# Antibody Fv substitutions against nitrogen regulatory protein P-II

The target is nitrogen regulatory protein P-II from Halanaerobium, one of a family of signalling proteins that regulate nitrogen metabolism. The modelled site is a mostly helical surface, bordered by strand and loop residues.

Target sequence: MKKIEAYIRPEKLNDLIDILESLGLKELSLSEIKNYNFKQIDPRTDYFDIDKLKRKIKVELIINYNEVDKFVDAIKKAANTGNFGDGKIFVYDIENAVRIRTGEEGVKAL

Starting Fv: VH: QVQLVQSGAEVKKPGSSVKVSCKASGGSVIYSSSSWVRQAPGQGLEYLGYIPLGVGTPRYNQKFKGRVTITADKSTSTAYMELSSLRSEDTAVYYCARLEYDLEVKRDSEYWGQGTMVTVSS VL: DVVMTQSPLSLPVTLGQPASISCRSSQSFVNSLLKPELYWFQQRPGQSPRRLIYKISNRDSGVPDRFSGSGSGTDFTLKISRVEAEDVGVYYCMQKLGSLRTFGQGTKLEIK

The site takes in helical target residues between L13 and L23 and at A74, K77 and A78, strand residues L30 to E32 and I57, and loop residues G24 and N80. Binder residues are marked HC (heavy chain) or LC (light chain) and numbered sequentially along each chain, not by an antibody scheme. All structures and binding changes here come from computational prediction, not measurement. Each variant is built on and compared with the running best, initially the starting Fv.

## HC Y101→G + LC L33→W

Combining HC Y101→G in CDR-H3 with LC L33→W in CDR-L1 gives a large predicted loss. HC Y101 lies against target D15 and I19, and LC L33 against target L30 and E32, but the variant has no reliable bound structure. Glycine may leave I19 uncovered, or tryptophan may crowd the strand; the two effects cannot be separated here.

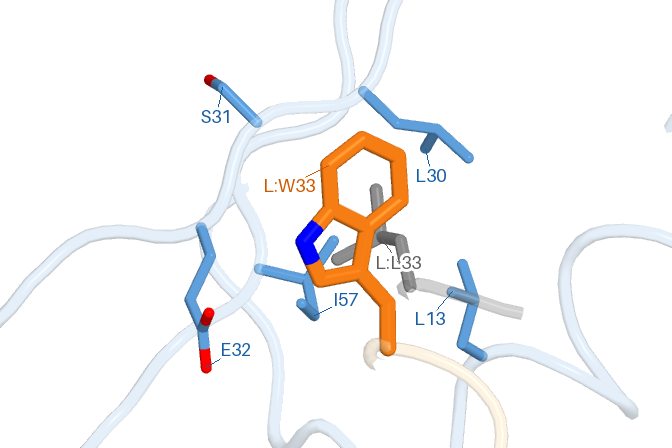
LC L33→W, with the old side chain in gray, the new one in orange, and target L13, L30, S31, E32 and I57 in blue. The close-ups each come from a single predicted structure, whose polar contacts are dashed; only those that persist from model to model count as bonds in the text.

## LC L34→T

With LC L34→T in CDR-L1, predicted binding is much weaker. The leucine nestles against target L13, N14 and I17, whereas the threonine variant cannot be placed with confidence. A shorter, more polar side chain probably fails to cover this largely hydrophobic patch.

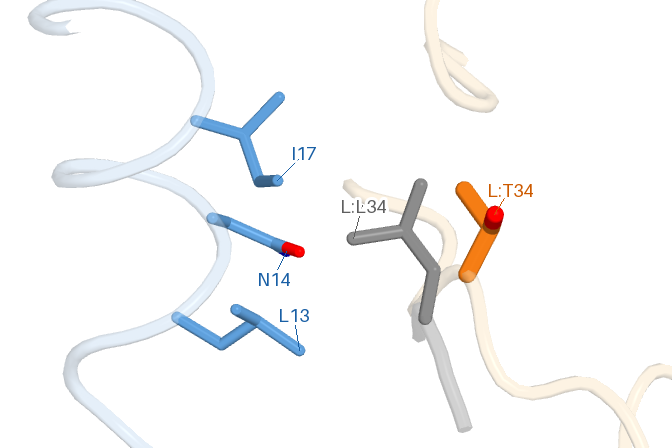
LC L34→T, overlaid on the earlier design's pose, with target L13, N14 and I17.

## HC P52→I

HC P52→I in CDR-H2 is disfavored by the calculation. The proline rests on target E21 and S22, and with isoleucine the binding geometry becomes uncertain. Isoleucine branches right next to the backbone, which may be awkward where the loop runs close to the target helix.

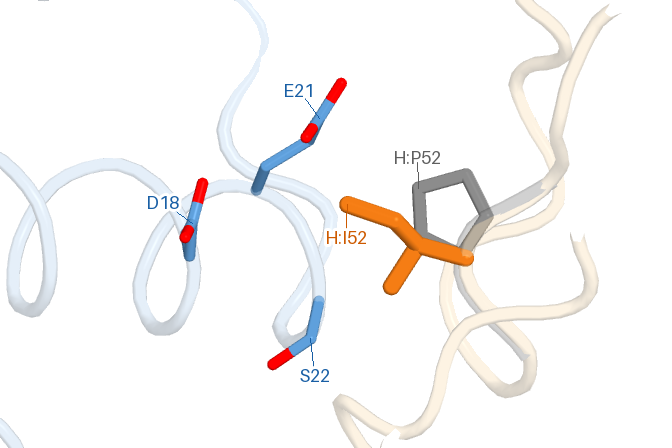
HC P52→I, superimposed on the earlier design's pose, with target D18, E21 and S22.

## HC L103→N

HC L103→N in CDR-H3 is predicted to impair binding severely. The leucine contacts target I19, K77 and A78, bridging the two helical segments, while the variant yields no dependable complex. Asparagine is similar in size, so the likely problem is a polar amide in mostly nonpolar surroundings.

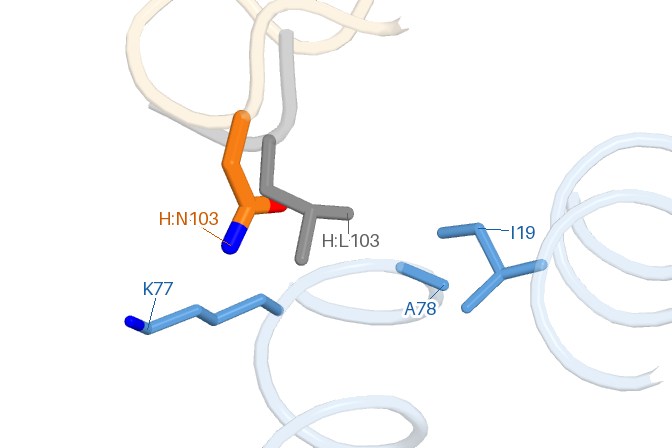
HC L103→N beside target I19, K77 and A78.

## HC G54→N

HC G54→N in CDR-H2 gives a predicted gain and joins the running best. Both residues only graze target S22, and elsewhere LC L34 loses its contact with target L13. An amide offers hydrogen-bonding groups near the end of the helix, but this variant's contacts do not explain the gain.

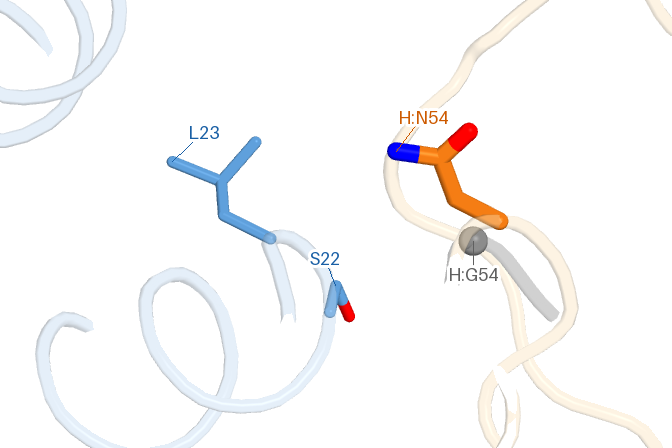
HC G54→N beside target S22 and L23.

## HC E104→Y + LC K96→Y

The pairing of HC E104→Y in CDR-H3 with LC K96→Y in CDR-L3 is strongly disfavored by the calculation. HC E104 lies along target K77 and forms a salt bridge with it, while LC K96 forms one with target D18. The variant's placement is uncertain. Neutral, bulky tyrosines can preserve neither charge pair, a plausible cause, though either substitution could account for most of the loss.

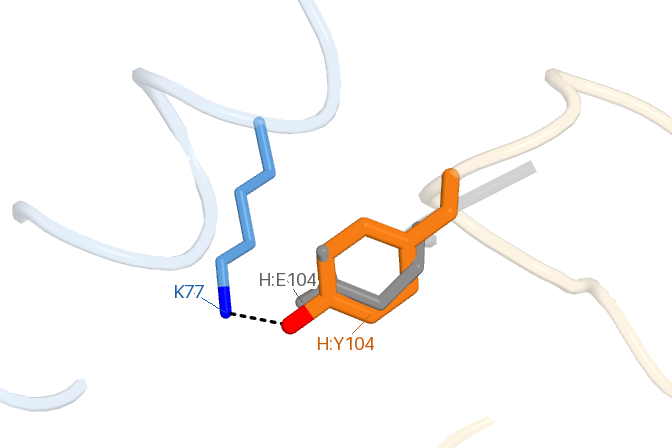
HC E104→Y beside target K77.

## HC V55→N

HC V55→N in CDR-H2 leaves predicted binding about the same and is not kept. The valine sits against target G24, whereas asparagine only brushes G24 and K26. Elsewhere, LC L34 regains target L13, and LC E37 stops packing against target N14. The valine's contact at this edge of the site appears to matter little.

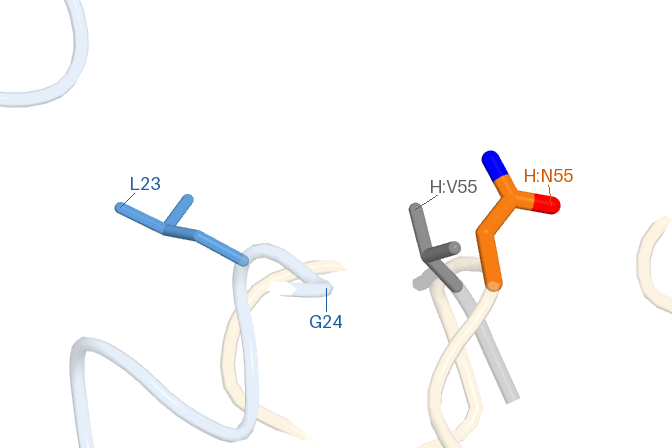
HC V55→N near target L23 and G24.

## HC S32→A + LC K35→P

Together, HC S32→A in CDR-H1 and LC K35→P in CDR-L1 are roughly neutral in the calculation, and neither is carried forward. HC residue 32 hardly reaches target S22 in either form. LC residue 35 keeps its backbone hydrogen bond to target N14, and LC L34 picks up contact with target I17. Neither the serine hydroxyl nor the lysine charge seems essential.

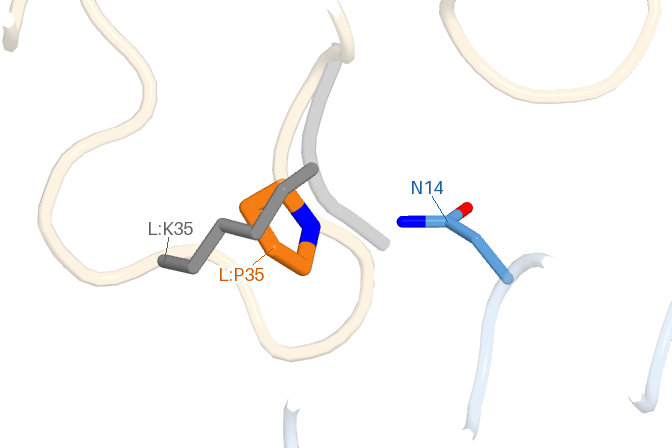
LC K35→P from the paired variant, beside target N14.

## HC Y31→L

A large predicted loss follows HC Y31→L in CDR-H1. In the running best the tyrosine covers target I19 and L23; with leucine, no well-defined complex emerges. Leucine is also hydrophobic, which suggests that this patch needs the reach or broad face of the ring.

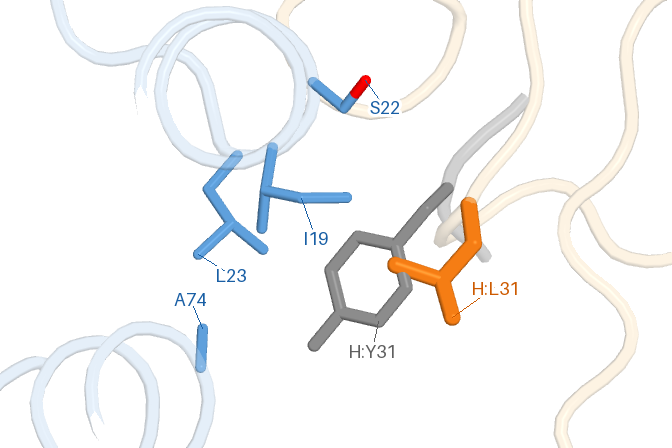
HC Y31→L, overlaid on the earlier design's pose, with target I19, S22, L23 and A74.

## LC K35→P

On its own, LC K35→P in CDR-L1 makes no appreciable difference to predicted binding, so lysine stays. The backbone hydrogen bond to target N14 persists, and neighboring LC L34 gains contact with target L13 and I17. An interaction made through the backbone probably explains why such different side chains are interchangeable.

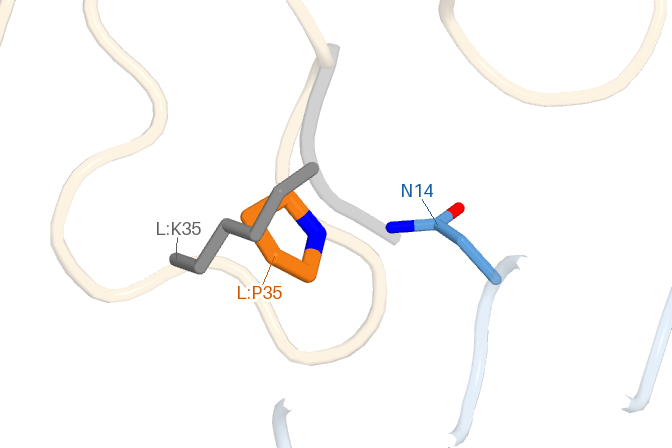
LC K35→P beside target N14.

## LC K96→R

LC K96→R in CDR-L3 is predicted to improve binding and is carried forward with HC G54→N. Arginine retains the lysine's salt bridge to target D18, and LC L34 recovers its contact with target L13. The longer side chain and flat guanidinium group may meet the carboxylate with better geometry.

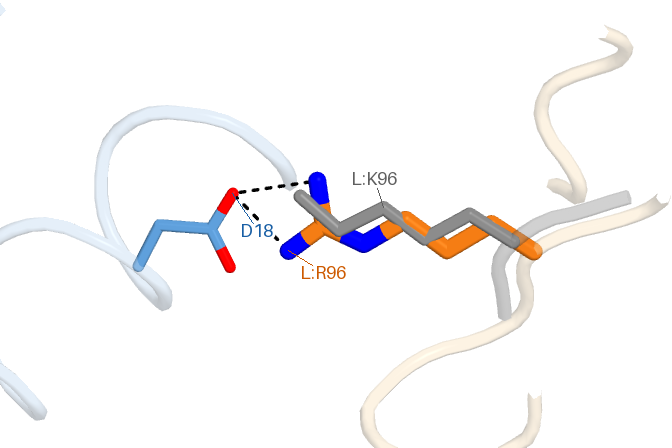
LC K96→R beside target D18.

## HC L103→Q

Predicted binding is far weaker with HC L103→Q in CDR-H3. In the running best the leucine fits among target I19, A74, K77 and A78, but the glutamine variant has no trustworthy placement. Glutamine is longer than asparagine and also fares badly, again pointing to polarity as the difficulty.

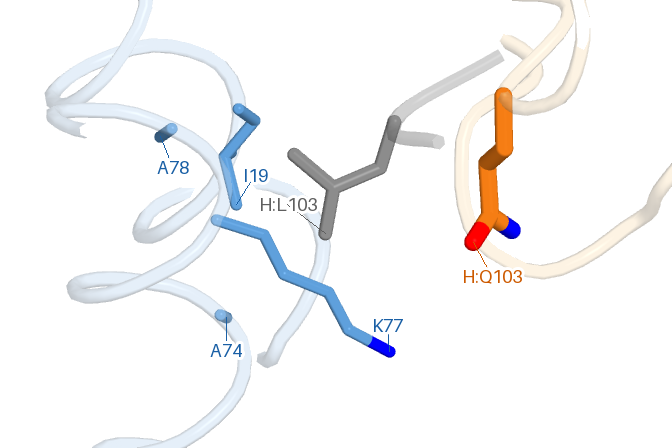
HC L103→Q, laid over the earlier design's pose, with target I19, A74, K77 and A78.

## LC N31→G

With LC N31→G in CDR-L1, predicted binding is essentially unchanged, and the running best stands. Neither residue touches the target consistently, which fits the outcome. LC L34 loses target L13, a contact that comes and goes among variants without tracking their results.

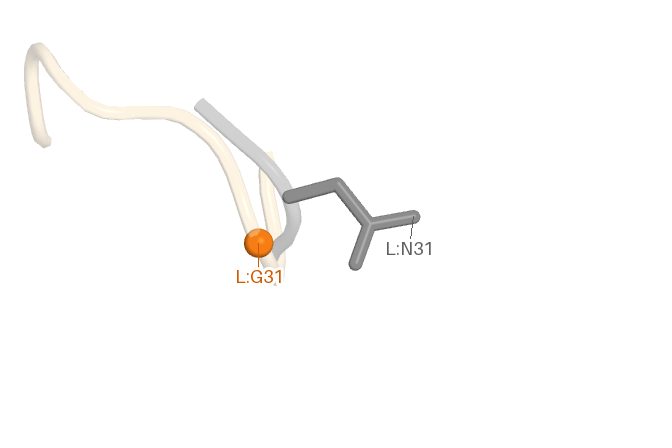
LC N31→G, with no target residue near enough to be drawn.

## HC L103→K

HC L103→K in CDR-H3 is heavily disfavored by the calculation. Leucine's fit against target I19, A74, K77 and A78 gives way to an unreliable model of the complex. Lysine would bring a positive charge into a nonpolar patch next to target K77, probably adding repulsion to the cost of shedding water.

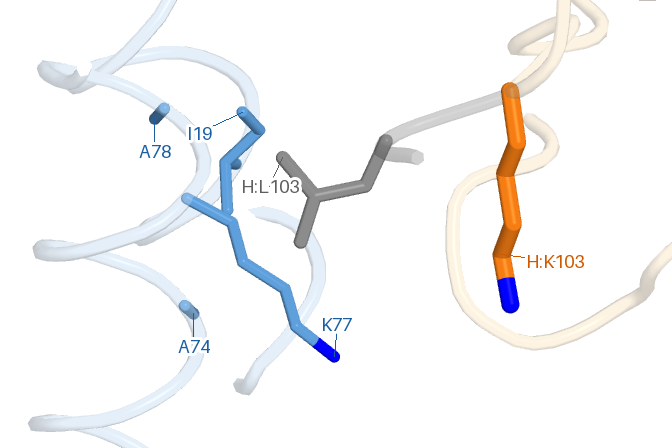
HC L103→K, superimposed on the earlier design's pose, with target I19, A74, K77 and A78.

## HC P52→L + LC L97→F

With HC P52→L in CDR-H2 and LC L97→F in CDR-L3, predicted binding is stronger, and both enter the running best. HC L52 rests on target E21 as the proline does, and LC residue 97 has no consistent target contact before or after. HC Y50 loses its hydrogen bond and packing with target E21, and HC V55 loses its packing on target G24.

These contacts do not account for the gain, and neither substitution can be credited alone. Leucine branches farther from the backbone than isoleucine and may fit more easily, while phenylalanine may act indirectly by supporting the binder's loops.

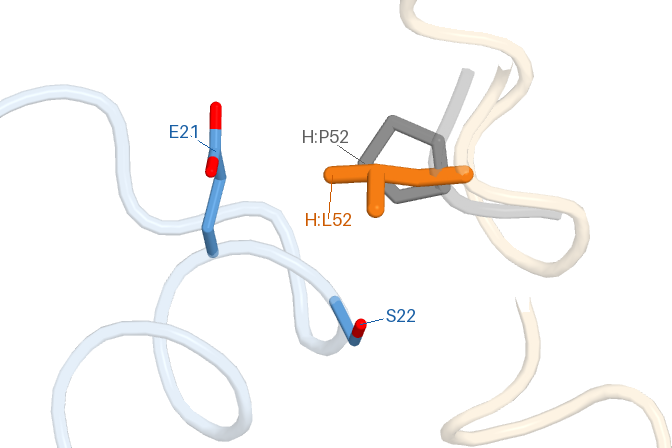
HC P52→L beside target E21 and S22.

## LC L34→G

LC L34→G in CDR-L1 produces a large predicted loss. The leucine lies across target L13, N14 and I17, and without it the Fv has no confidently modelled position. Glycine removes the side chain and may also loosen the loop. Alongside the threonine result, this suggests a need for nonpolar bulk here.

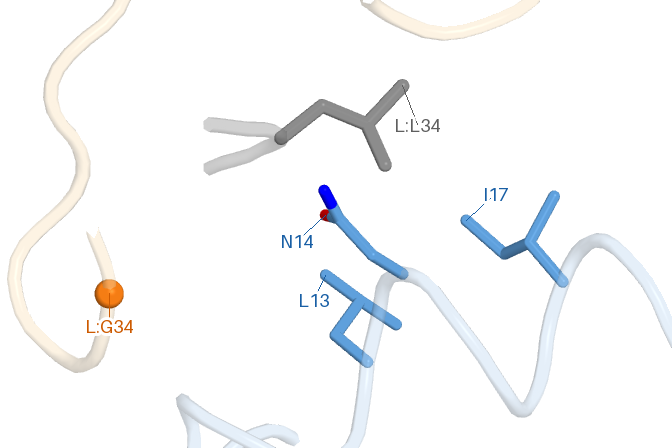
LC L34→G, overlaid on the earlier design's pose, with target L13, N14 and I17.

## HC Y101→A

HC Y101→A in CDR-H3 is predicted to impair binding greatly. The tyrosine presses against target I19, while the alanine variant's bound arrangement is uncertain. A methyl group probably cannot span the gap left by the ring. Losing this ring may therefore also have been enough to undermine the earlier HC Y101→G + LC L33→W variant, leaving the tryptophan's effect unknown.

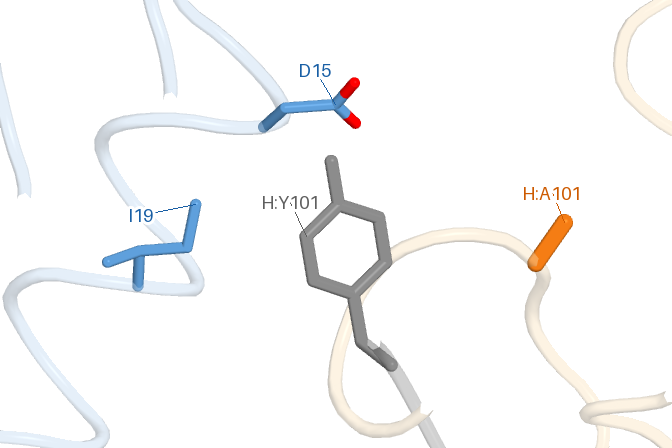
HC Y101→A, laid over the earlier design's pose, with target D15 and I19.

## HC P52→L + HC G54→N + LC K96→R + LC L97→F

The overall best design carries these four substitutions. Its predicted binding is much stronger than that of the starting Fv, and its interface is modelled with moderate confidence. In this model, HC N54 hydrogen-bonds to the backbone of target S22, a possible reason for its benefit that is not evident when it is first introduced.

Final Fv: VH: QVQLVQSGAEVKKPGSSVKVSCKASGGSVIYSSSSWVRQAPGQGLEYLGYILLNVGTPRYNQKFKGRVTITADKSTSTAYMELSSLRSEDTAVYYCARLEYDLEVKRDSEYWGQGTMVTVSS VL: DVVMTQSPLSLPVTLGQPASISCRSSQSFVNSLLKPELYWFQQRPGQSPRRLIYKISNRDSGVPDRFSGSGSGTDFTLKISRVEAEDVGVYYCMQRFGSLRTFGQGTKLEIK

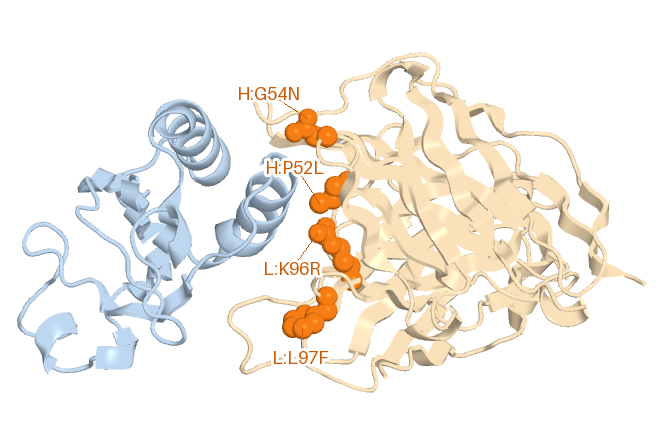
The whole final complex, with the target in pale blue, the binder in pale orange and the side chains that differ from the start as orange spheres.

## What the target wants from a binder

The predictions favor well-fitted hydrophobic cover on the helices. That means tyrosine at HC 31 over target I19 and L23, tyrosine at HC 101 on target I19, leucine at HC 103 against target A74, K77 and A78, and leucine at LC 34 against target L13, N14 and I17.

Around this core, the favored design pairs opposite charges. Arginine is preferred to lysine at LC 96, opposite target D18, and HC E104 meets target K77. Salt bridges from HC R59 to target E21 and from LC K55 to target D15 are also modelled, though no variant tests them. The calculation further favors asparagine over glycine at HC 54, and HC L52 with LC F97 as a pair. It tolerates the substitutions tried at HC 32, HC 55, LC 31 and LC 35.

The predictions argue against polar or charged residues at HC 103, small residues at LC 34, removing the ring at HC 31 or HC 101, isoleucine at HC 52, and replacing the charges at HC 104 and LC 96 together with tyrosines.